Recognition of a gammaproteobacterial N-acetyltransferase by a helical minibinder

The starting design is a 76-residue helical minibinder that rests its first two helices against strands and loops of an N-acetyltransferase from Gammaproteobacteria. All structures and binding outcomes here are computed predictions, untested by experiment.

Target sequence: MVGAVIHDTDKHQFTIDIGDYCAYLAYSDMGYKVIDIYTTYVPEALRGQNIAAELVAAAIDFVKQNNLKIITTCSYVERYIERKGLQALVQEA

Starting design: SEEEERRAIYRIYVAFMRKVRRRVEDEERVETARRLLRRAVLEASSVEDAALFMLEAARDFGFEEEFEEFFRELLQ

This is the structural model for those sequences.
């Protein structure tokens, strides 16, 4: 694996590049220190390697470091938050 | 309170976007809806403002009736 999680602040994305494949998490600024994490995408070739979880974990670290709150319209992220007990970070909870 | 009002605005945004994602397969239209609804969230000062903006957007996507029902339930 040649890629680490990169935070592209201009595109509002966290990305992982592995060979010719790119996985990413996208978010948008919702004002009032709230972000909407609205997409996680992992190419089929990379699935089964915890890539989505790595992307979300990086986003969560960013949220904590900047005292942000999350809303999410992405079902994977919603389930991740439930599984990890991260409800305290959710704005609409 | 102002914090509770903002939280409610975010709740209806999330609920609405989930309806969009379930009913709209064209990713470009989903992205267009997200951008419009995000602007509504940023400009709204009350749940009523946000709901009115979102109702207007729902008309463009063909599920205004479902959104009116959702909004009515949210405000009862």
């Amino acid at each position: 694996m040649v890629g680490a999680v990169i935070h592209d602040t201009d595109k509002h994305q966290f990305t992982i590049d592995i060979g010719d494949y790119c996985a990413y998490l996208a978010y948008s600024d919702m004002g009032y220190k709230v972000i909407d994490i609205y997409t996680t995408y992992v190419p089929e070739a990379l699935r089964g390697q915890n890539i989505a979880a790595e992307l979300v974990a990086a986003a969560i670290d960013f949220v904590k470091q900047n005292n942000l709150k999350i809303i999410t319209t992405c079902s994977y992220v919603e389930r991740y938050i439930e599984r990890k007990g991260l409800q305290a970070l959710v704005q609409e909870a | 309170s102002e914090e509770e009002e903002r939280r409610a605005i975010y709740r209806i945004y999330v609920a609405f976007m989930r309806k969009v994602r379930r009913r709209v397969e064209d990713e470009e239209r989903v992205e267009t809806a997200r951008r419009l609804l995000r602007r509504a969230v940023l400009e709204a000062s009350s749940v009523e403002d946000a709901a009115l903006f979102m109702l207007e957007a729902a008309r463009d996507f063909g599920f205004e009736e479902e959104f009116e029902e959702f909004f009515r339930e949210l405000l009862q």

Helix 1 supplies most of the interface. Its Tyr10 and Tyr13 lie against target Met30 and Ile71, Val14 and Met17 cover the area around target Thr73, and Arg18 pairs with target Glu78. From helix 2, Arg38, Val41 and Leu42 gather around target Met30. Each mutant is made from, and compared with, the best design so far, called the template.

1. R23K/R38A/F70V. Binder Arg38 lies against target Met30 and hydrogen-bonds to the backbone of target Asp29; the other two sites make no steady contact. The combination is predicted to be favorable for binding and becomes the template. Ala38 still touches the methionine, so the hydrogen bond appears dispensable. The contacts do not explain the gain, which could come from any of the substitutions.

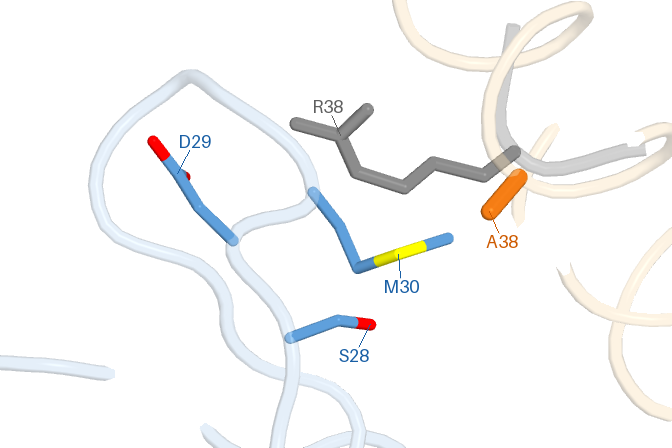
R38A beside target Ser28, Asp29 and Met30, with the old side chain gray, the new one orange and target residues blue. Here and below, any dashes link polar atoms that lie close in one sampled model; a bond that most other predictions lack is treated as absent in the text.

2. A8L/R21K/F71Y. Of these binder sites, only Arg21 engages the target, bonding to the backbone of its Tyr38 and Thr73. The predicted result is essentially unaffected binding, and the template stays. Lys21 keeps both bonds and adds one to the threonine side chain, suggesting that another flexible donor can serve here.

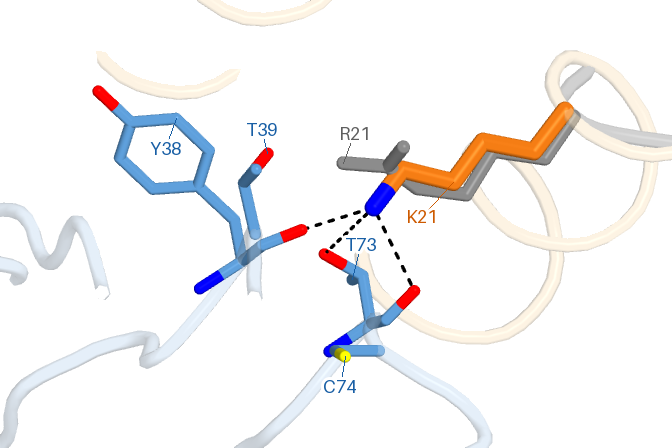
R21K with target Tyr38 and Thr73.

3. R18Y/R34L/A38K. Binder Arg18 bonds to the target's Thr72 backbone and Glu78, Arg34 contacts target Ser28 and Tyr38, and Ala38 touches target Met30. Against the template, this mutant is predicted to be a far poorer binder. Tyr18 offers the glutamate a neutral hydrogen bond in place of a salt bridge, Leu34 loses the serine bond, and Lys38 reaches the target's Asp29 backbone. The missing charge pair is a plausible cause, though not isolated.

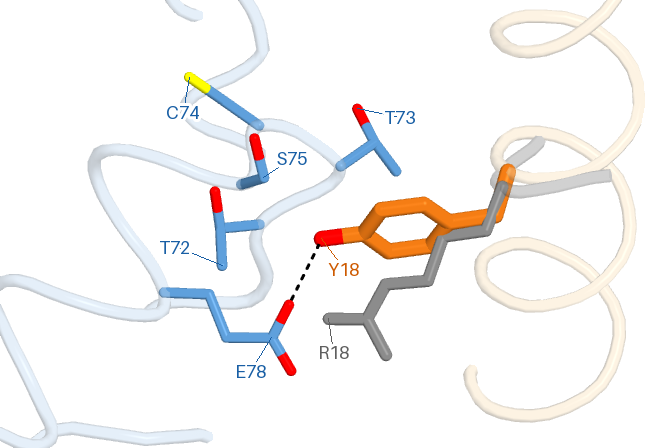
R18Y with target Thr72, Thr73 and Glu78.

4. R6Q/R7M/R11Q. Binder Arg6 rests on target Tyr32, Arg7 grazes target Gln91 and Glu92, and Arg11 has no steady partner. The modeled complex suggests that these substitutions loosen binding. Contacts change little: Gln6 stays on the tyrosine, and Gln11 meets target Ala93. Removing positive charge near the target's acidic chain end may be responsible.

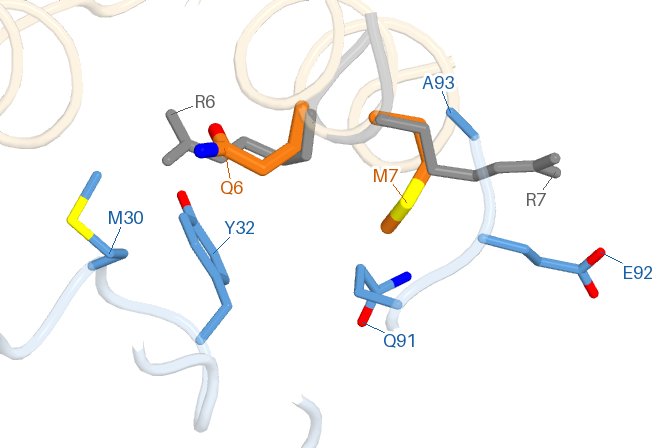
R6Q/R7M with target Tyr32, Gln91 and Glu92.

5. R6Y/R11N/R18T. Binder Arg6, on target Tyr32, and the unengaged Arg11 change together with Arg18, the partner of target Thr72 and Glu78. This leaves the predicted hold much looser. Tyr6 keeps the tyrosine contact and Asn11 touches target Ala93, but Thr18 has no steady partner. Threonine is uncharged and probably too short to span the gap.

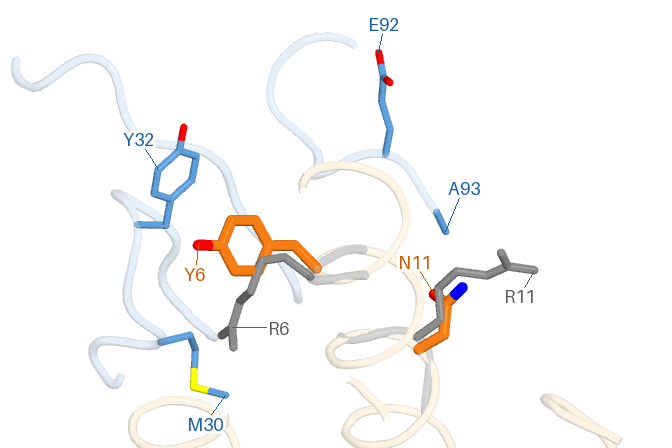
R6Y/R11N with target Tyr32, Glu92 and Ala93.

6. E2R/E31G/L42D. Binder Glu2 has no steady contact, Glu31 brushes target Tyr38, and Leu42 leans on target Met30. The set is computed to be strongly unfavorable for binding. Asp42 meets target Gly31 instead, while binder Tyr10 loses its hold on the target's Met30 backbone and Ile71. A carboxylate beside this nonpolar patch may disturb the tyrosine's seating, and glycine may also weaken helix 2.

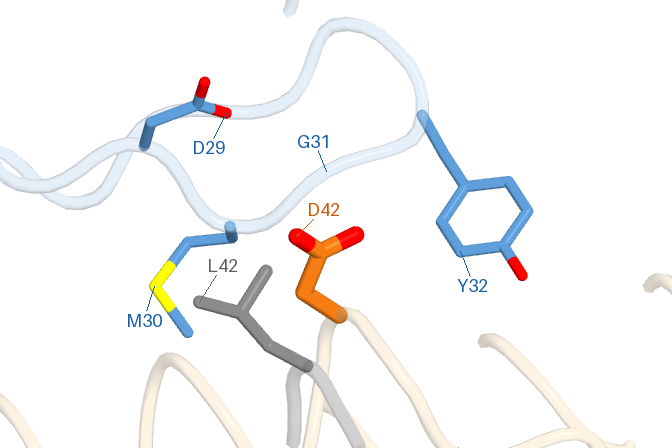
L42D with target Asp29, Met30 and Gly31.

7. R7M/R21Q/R34V. Binder Arg7 skims the target's chain end, Arg21 bonds to the backbone of target Tyr38 and Thr73, and Arg34 contacts target Ser28 and Tyr38. On balance, predicted binding is about the same, and the template stays. Gln21 preserves the backbone bonds, so they seem not to require a charge. Binder Val34 keeps the tyrosine contact and gives up the serine bond without evident net cost.

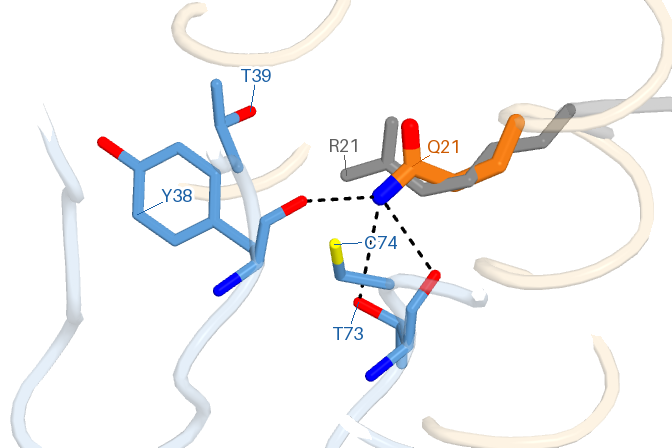
R21Q with target Tyr38 and Thr73.

8. R6M/V14A/R21L. Binder Arg6 touches target Tyr32, Val14 sits on target Ile71, and Arg21 bonds to the target backbone. Relative to the template, a much poorer binder is predicted. Met6 stays on the tyrosine, Ala14 no longer reaches the isoleucine, and Leu21 touches target Thr73 without hydrogen bonding. A packing gap left by alanine is a reasonable explanation, although the other substitutions may contribute.

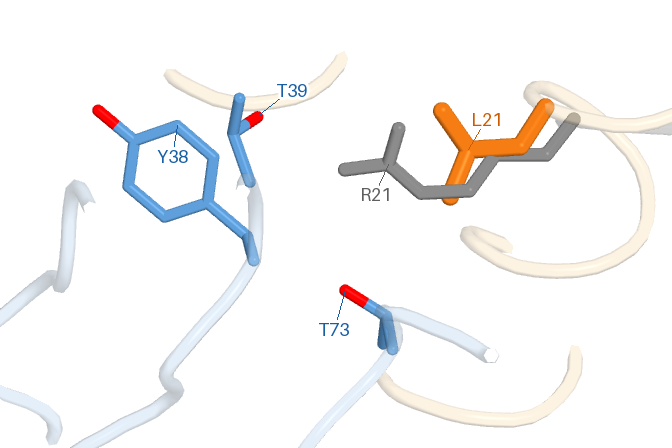
R21L with target Tyr38, Thr39 and Thr73.

9. R6T/Y13W/R34I. Binder Tyr13 fits among target Met30, Ile71 and Thr73 and hydrogen-bonds to target Asp36. Arg6 contacts target Tyr32, and Arg34 target Ser28 and Tyr38. Modeling suggests that the mutant binds far more loosely. No reliable bound arrangement emerges, so new contacts cannot be assigned. Tryptophan may be too bulky for the site, and it lacks tyrosine's hydroxyl.

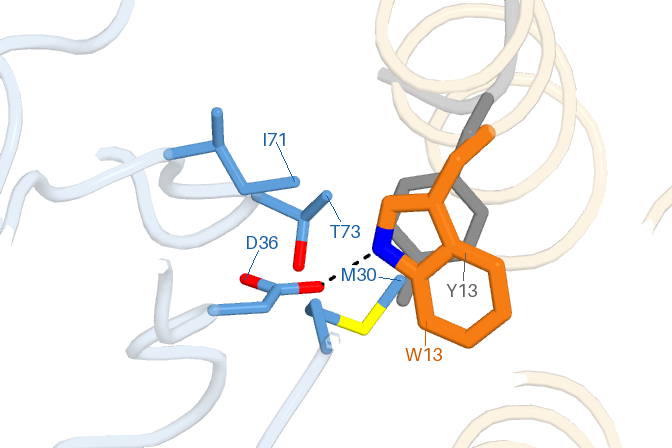
Y13W with target Met30, Asp36, Ile71 and Thr73.

10. Y10L/R18Q/R34Q. Binder Tyr10 nestles among target Met30, Val34, Ile71 and Gln91, bonding to the backbone of target Met30 and Gly31. Arg18 pairs with target Glu78, and Arg34 contacts target Ser28 and Tyr38. The substitutions leave the modeled grip much weaker. Leu10 retains only the methionine contact and Gln18 disengages, while Gln34 keeps both partners. The loss therefore probably arises at position 10, position 18 or both.

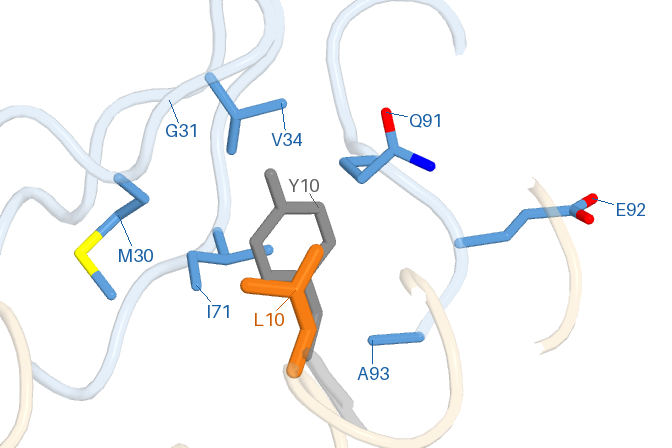
Y10L with target Met30, Gly31, Val34, Ile71 and Gln91.

11. R18D/R34P/A38E. These replace binder Arg18 at target Glu78, Arg34 at target Ser28 and Tyr38, and Ala38 at target Met30. The change is predicted to be highly unfavorable for binding. Asp18 makes no steady contact, Pro34 loses the serine bond, and Glu38 bonds to the backbone of target Asp29 but brings like charges together. Repulsion from an acidic surface and a proline within a helix could each do harm.

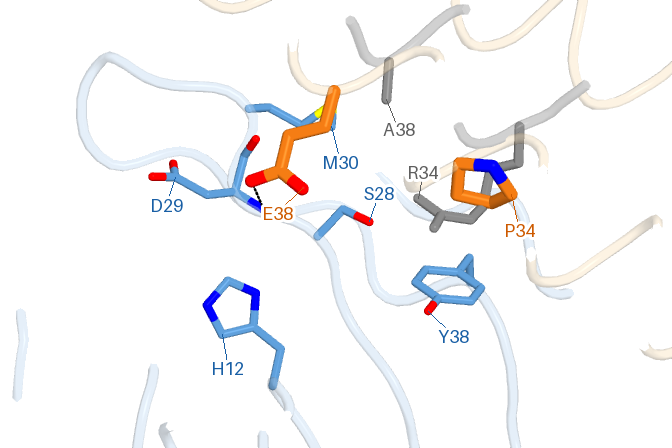
R34P/A38E with target Ser28, Asp29, Met30 and Tyr38.

12. Y13M/V14T/R21I. Binder Tyr13 bonds to target Asp36 and shares target Ile71 with Val14, while Arg21 bonds to the target backbone. The overall prediction is much poorer binding. The binder cannot be placed on the target with confidence. As in mutant 9, removal of Tyr13 is a likely factor, here perhaps compounded by a polar threonine facing the isoleucine.

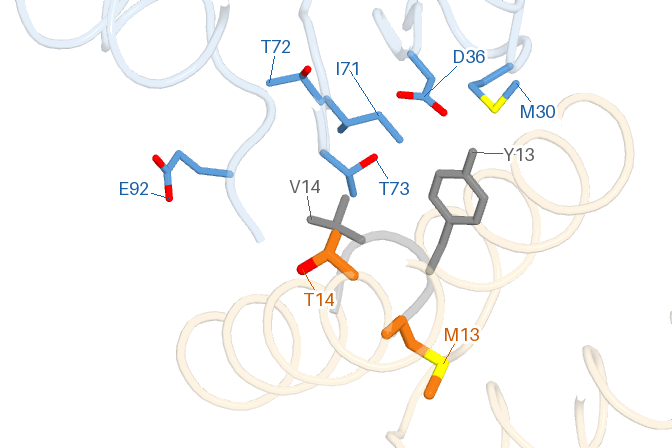
Y13M/V14T with target Met30, Asp36, Ile71 and Thr73.

13. E2D/R6K/R11K. Binder Arg6 lies on target Tyr32, whereas Glu2 and Arg11 lack steady partners. Compared with the template, the mutant is expected to be a poorer binder. Lys6 still meets the tyrosine and Lys11 touches target Ala93, so the contacts offer no clear explanation. Since every charge is conserved, arginine's shape may matter, perhaps because its flat guanidinium group suits an aromatic neighbor.

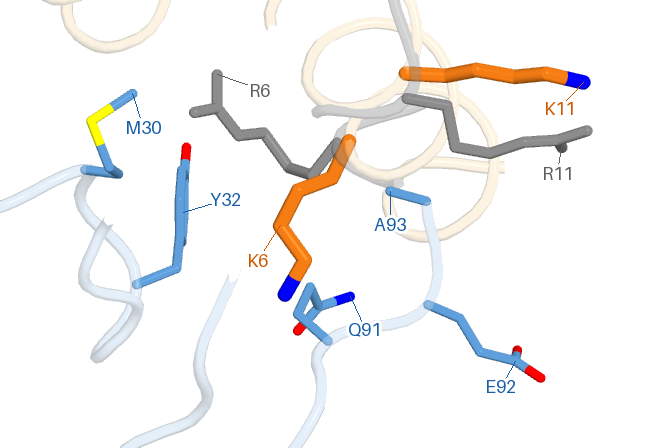
R6K/R11K with target Tyr32, Glu92 and Ala93.

14. E2D/R7V/R21L. Binder Glu2 is unengaged, Arg7 grazes target Gln91 and Glu92, and Arg21 bonds to the backbone of target Tyr38 and Thr73. The modeled complex suggests little change in binding, and the template stays. Leu21 forfeits those bonds, but binder Arg6, Arg11 and Arg34 gain polar contacts with target Met30, Glu92 and Thr73, respectively, which may compensate. Leu21 alone thus seems unlikely to explain mutant 8.

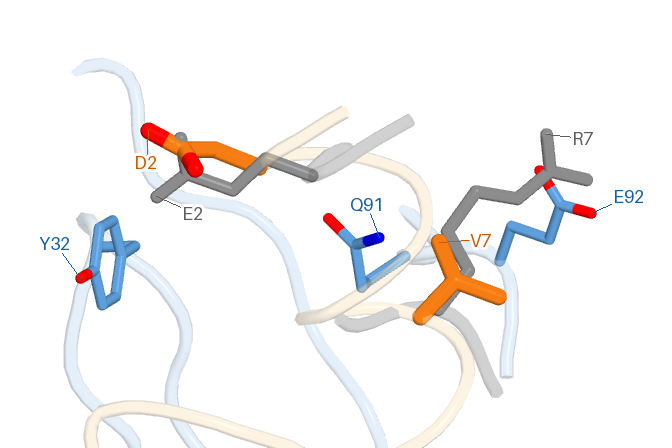
E2D/R7V with target Tyr32, Gln91 and Glu92.

15. Y10M/R11N/R18Y. Binder Tyr10 occupies the patch around target Met30, Arg11 has no steady contact, and Arg18 bridges to target Glu78. The substitutions leave the predicted hold far looser. There is no dependable bound structure to inspect, but the result echoes mutant 10, which also removes both Tyr10 and Arg18.

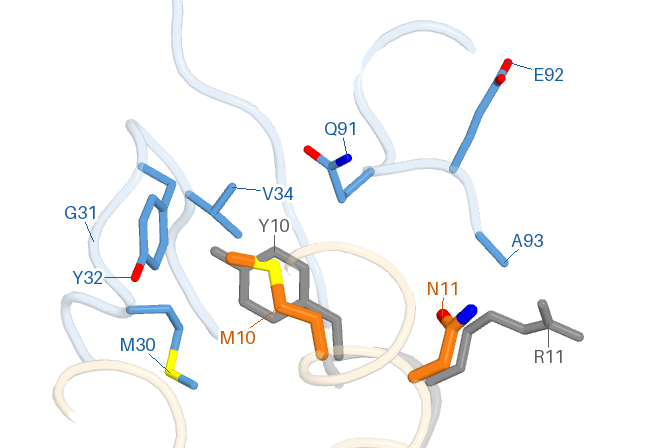
Y10M/R11N with target Met30, Gly31, Val34 and Ala93.

16. Y10S/V14I/L42V. Binder Tyr10 spans target Met30, Val34, Ile71 and Gln91, with Val14 also on the isoleucine and Leu42 on the methionine. The combination is modeled as very unfavorable for binding. Ile14 and Val42 keep their partners, whereas Ser10 makes only a hydrogen bond to target Gln91. With Arg18 intact, this points more directly to the tyrosine's packing and backbone bonds.

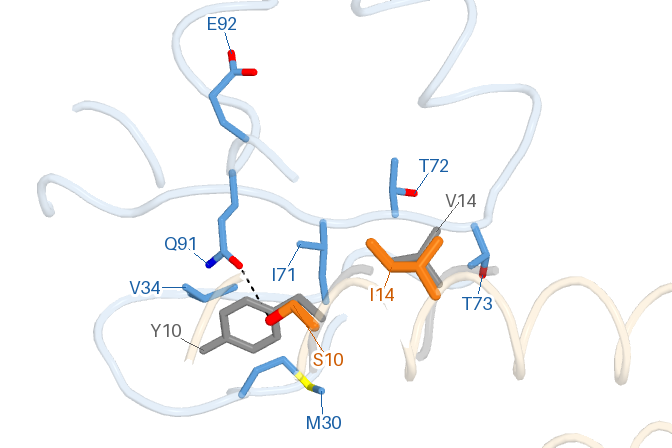
Y10S/V14I with target Met30, Val34, Ile71 and Gln91.

17. R11S/R18K/R21K. Binder Arg11 is unengaged, Arg18 holds target Thr72 and Glu78, and Arg21 holds target Tyr38 and Thr73. The net prediction is roughly unchanged binding, and the template stays. Ser11 brushes target Ala93, Lys21 keeps the backbone bonds, and Lys18 retains the salt bridge without the threonine bond. Positive charge with sufficient reach appears to be what position 18 needs.

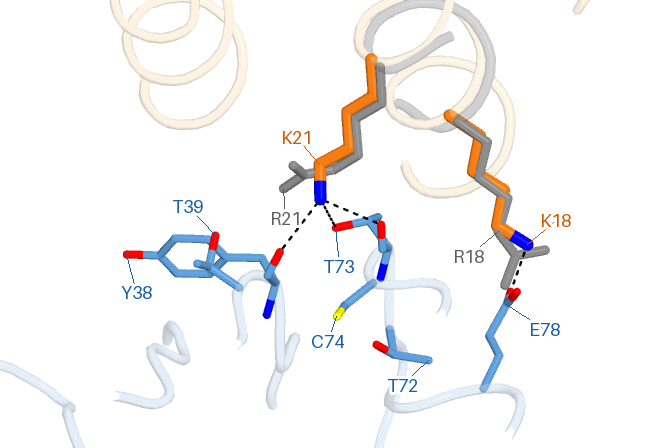
R18K/R21K with target Tyr38, Thr72, Thr73 and Glu78.

18. R7A/R21K/A57I. Binder Arg7 lightly touches the target's chain end, Arg21 bonds to target Tyr38 and Thr73, and Ala57 in helix 3 has no steady target contact. Against the template, this mutant is predicted to be a better binder, and it becomes the new template. Lys21 bonds as in mutant 2, and Ala7 remains marginal. Binder Arg6 gains a bond to the backbone of target Met30, while Leu42 loses contact with that residue. Because R21K also occurs in neutral mutants, the other substitutions or their combination may be responsible.

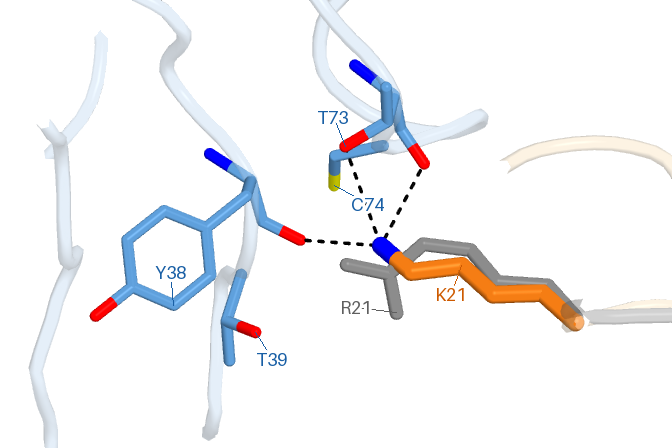
R21K with target Tyr38, Thr39, Thr73 and Cys74.

19. T32E/A40V/L52R. Binder Thr32, Ala40 and Leu52 make no steady contact with the target. The modeled complex suggests that binding is essentially unchanged, and the template stays. The new side chains also remain clear of the target, which probably accounts for the tolerance.

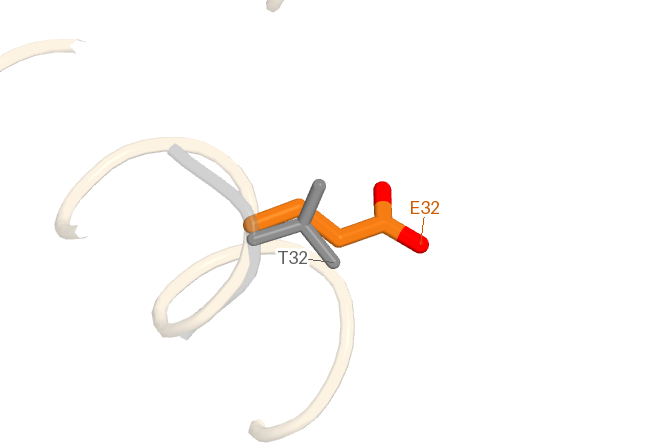
T32E, with no target residue near enough to be drawn.

The best design overall is mutant 18, which carries R7A/R21K/R23K/R38A/A57I/F70V. Its interface is modeled with confidence, and it is predicted to bind better than the starting design.

Final design: SEEEERAAIYRIYVAFMRKVKRKVEDEERVETARRLLARAVLEASSVEDAALFMLEIARDFGFEEEFEEVFRELLQ

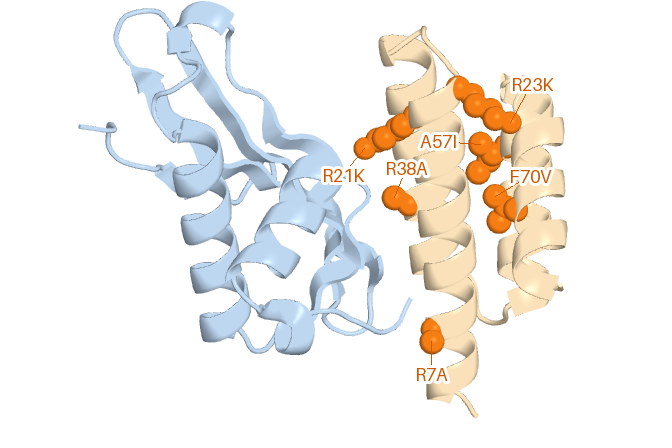
The final complex, with the target pale blue, the binder pale orange and side chains that differ from the start as orange spheres.

Because substitutions always come in groups, the preferences of single positions are inferred. The predictions favor tyrosines at binder positions 10 and 13, where the rings cover target Met30 and Ile71 and the hydroxyls can bond to the target backbone and target Asp36. They favor a long cation, arginine or lysine, at position 18 opposite target Glu78, and retention of Arg6 beside target Tyr32. Binder Val14, Met17, Ala38 and Val41 complete the nonpolar surface.

Other binder sites allow more freedom. Position 21 keeps its backbone bonds with arginine, lysine or glutamine, and tolerates leucine in one setting. Position 7 accepts small or nonpolar residues, and position 34 can accept valine. The predictions argue against replacing either tyrosine, removing the charge at 18, or making 14 smaller or polar. They also discourage acidic residues at 38 and 42, near target Asp29 and Met30, and glycine or proline within helix 2.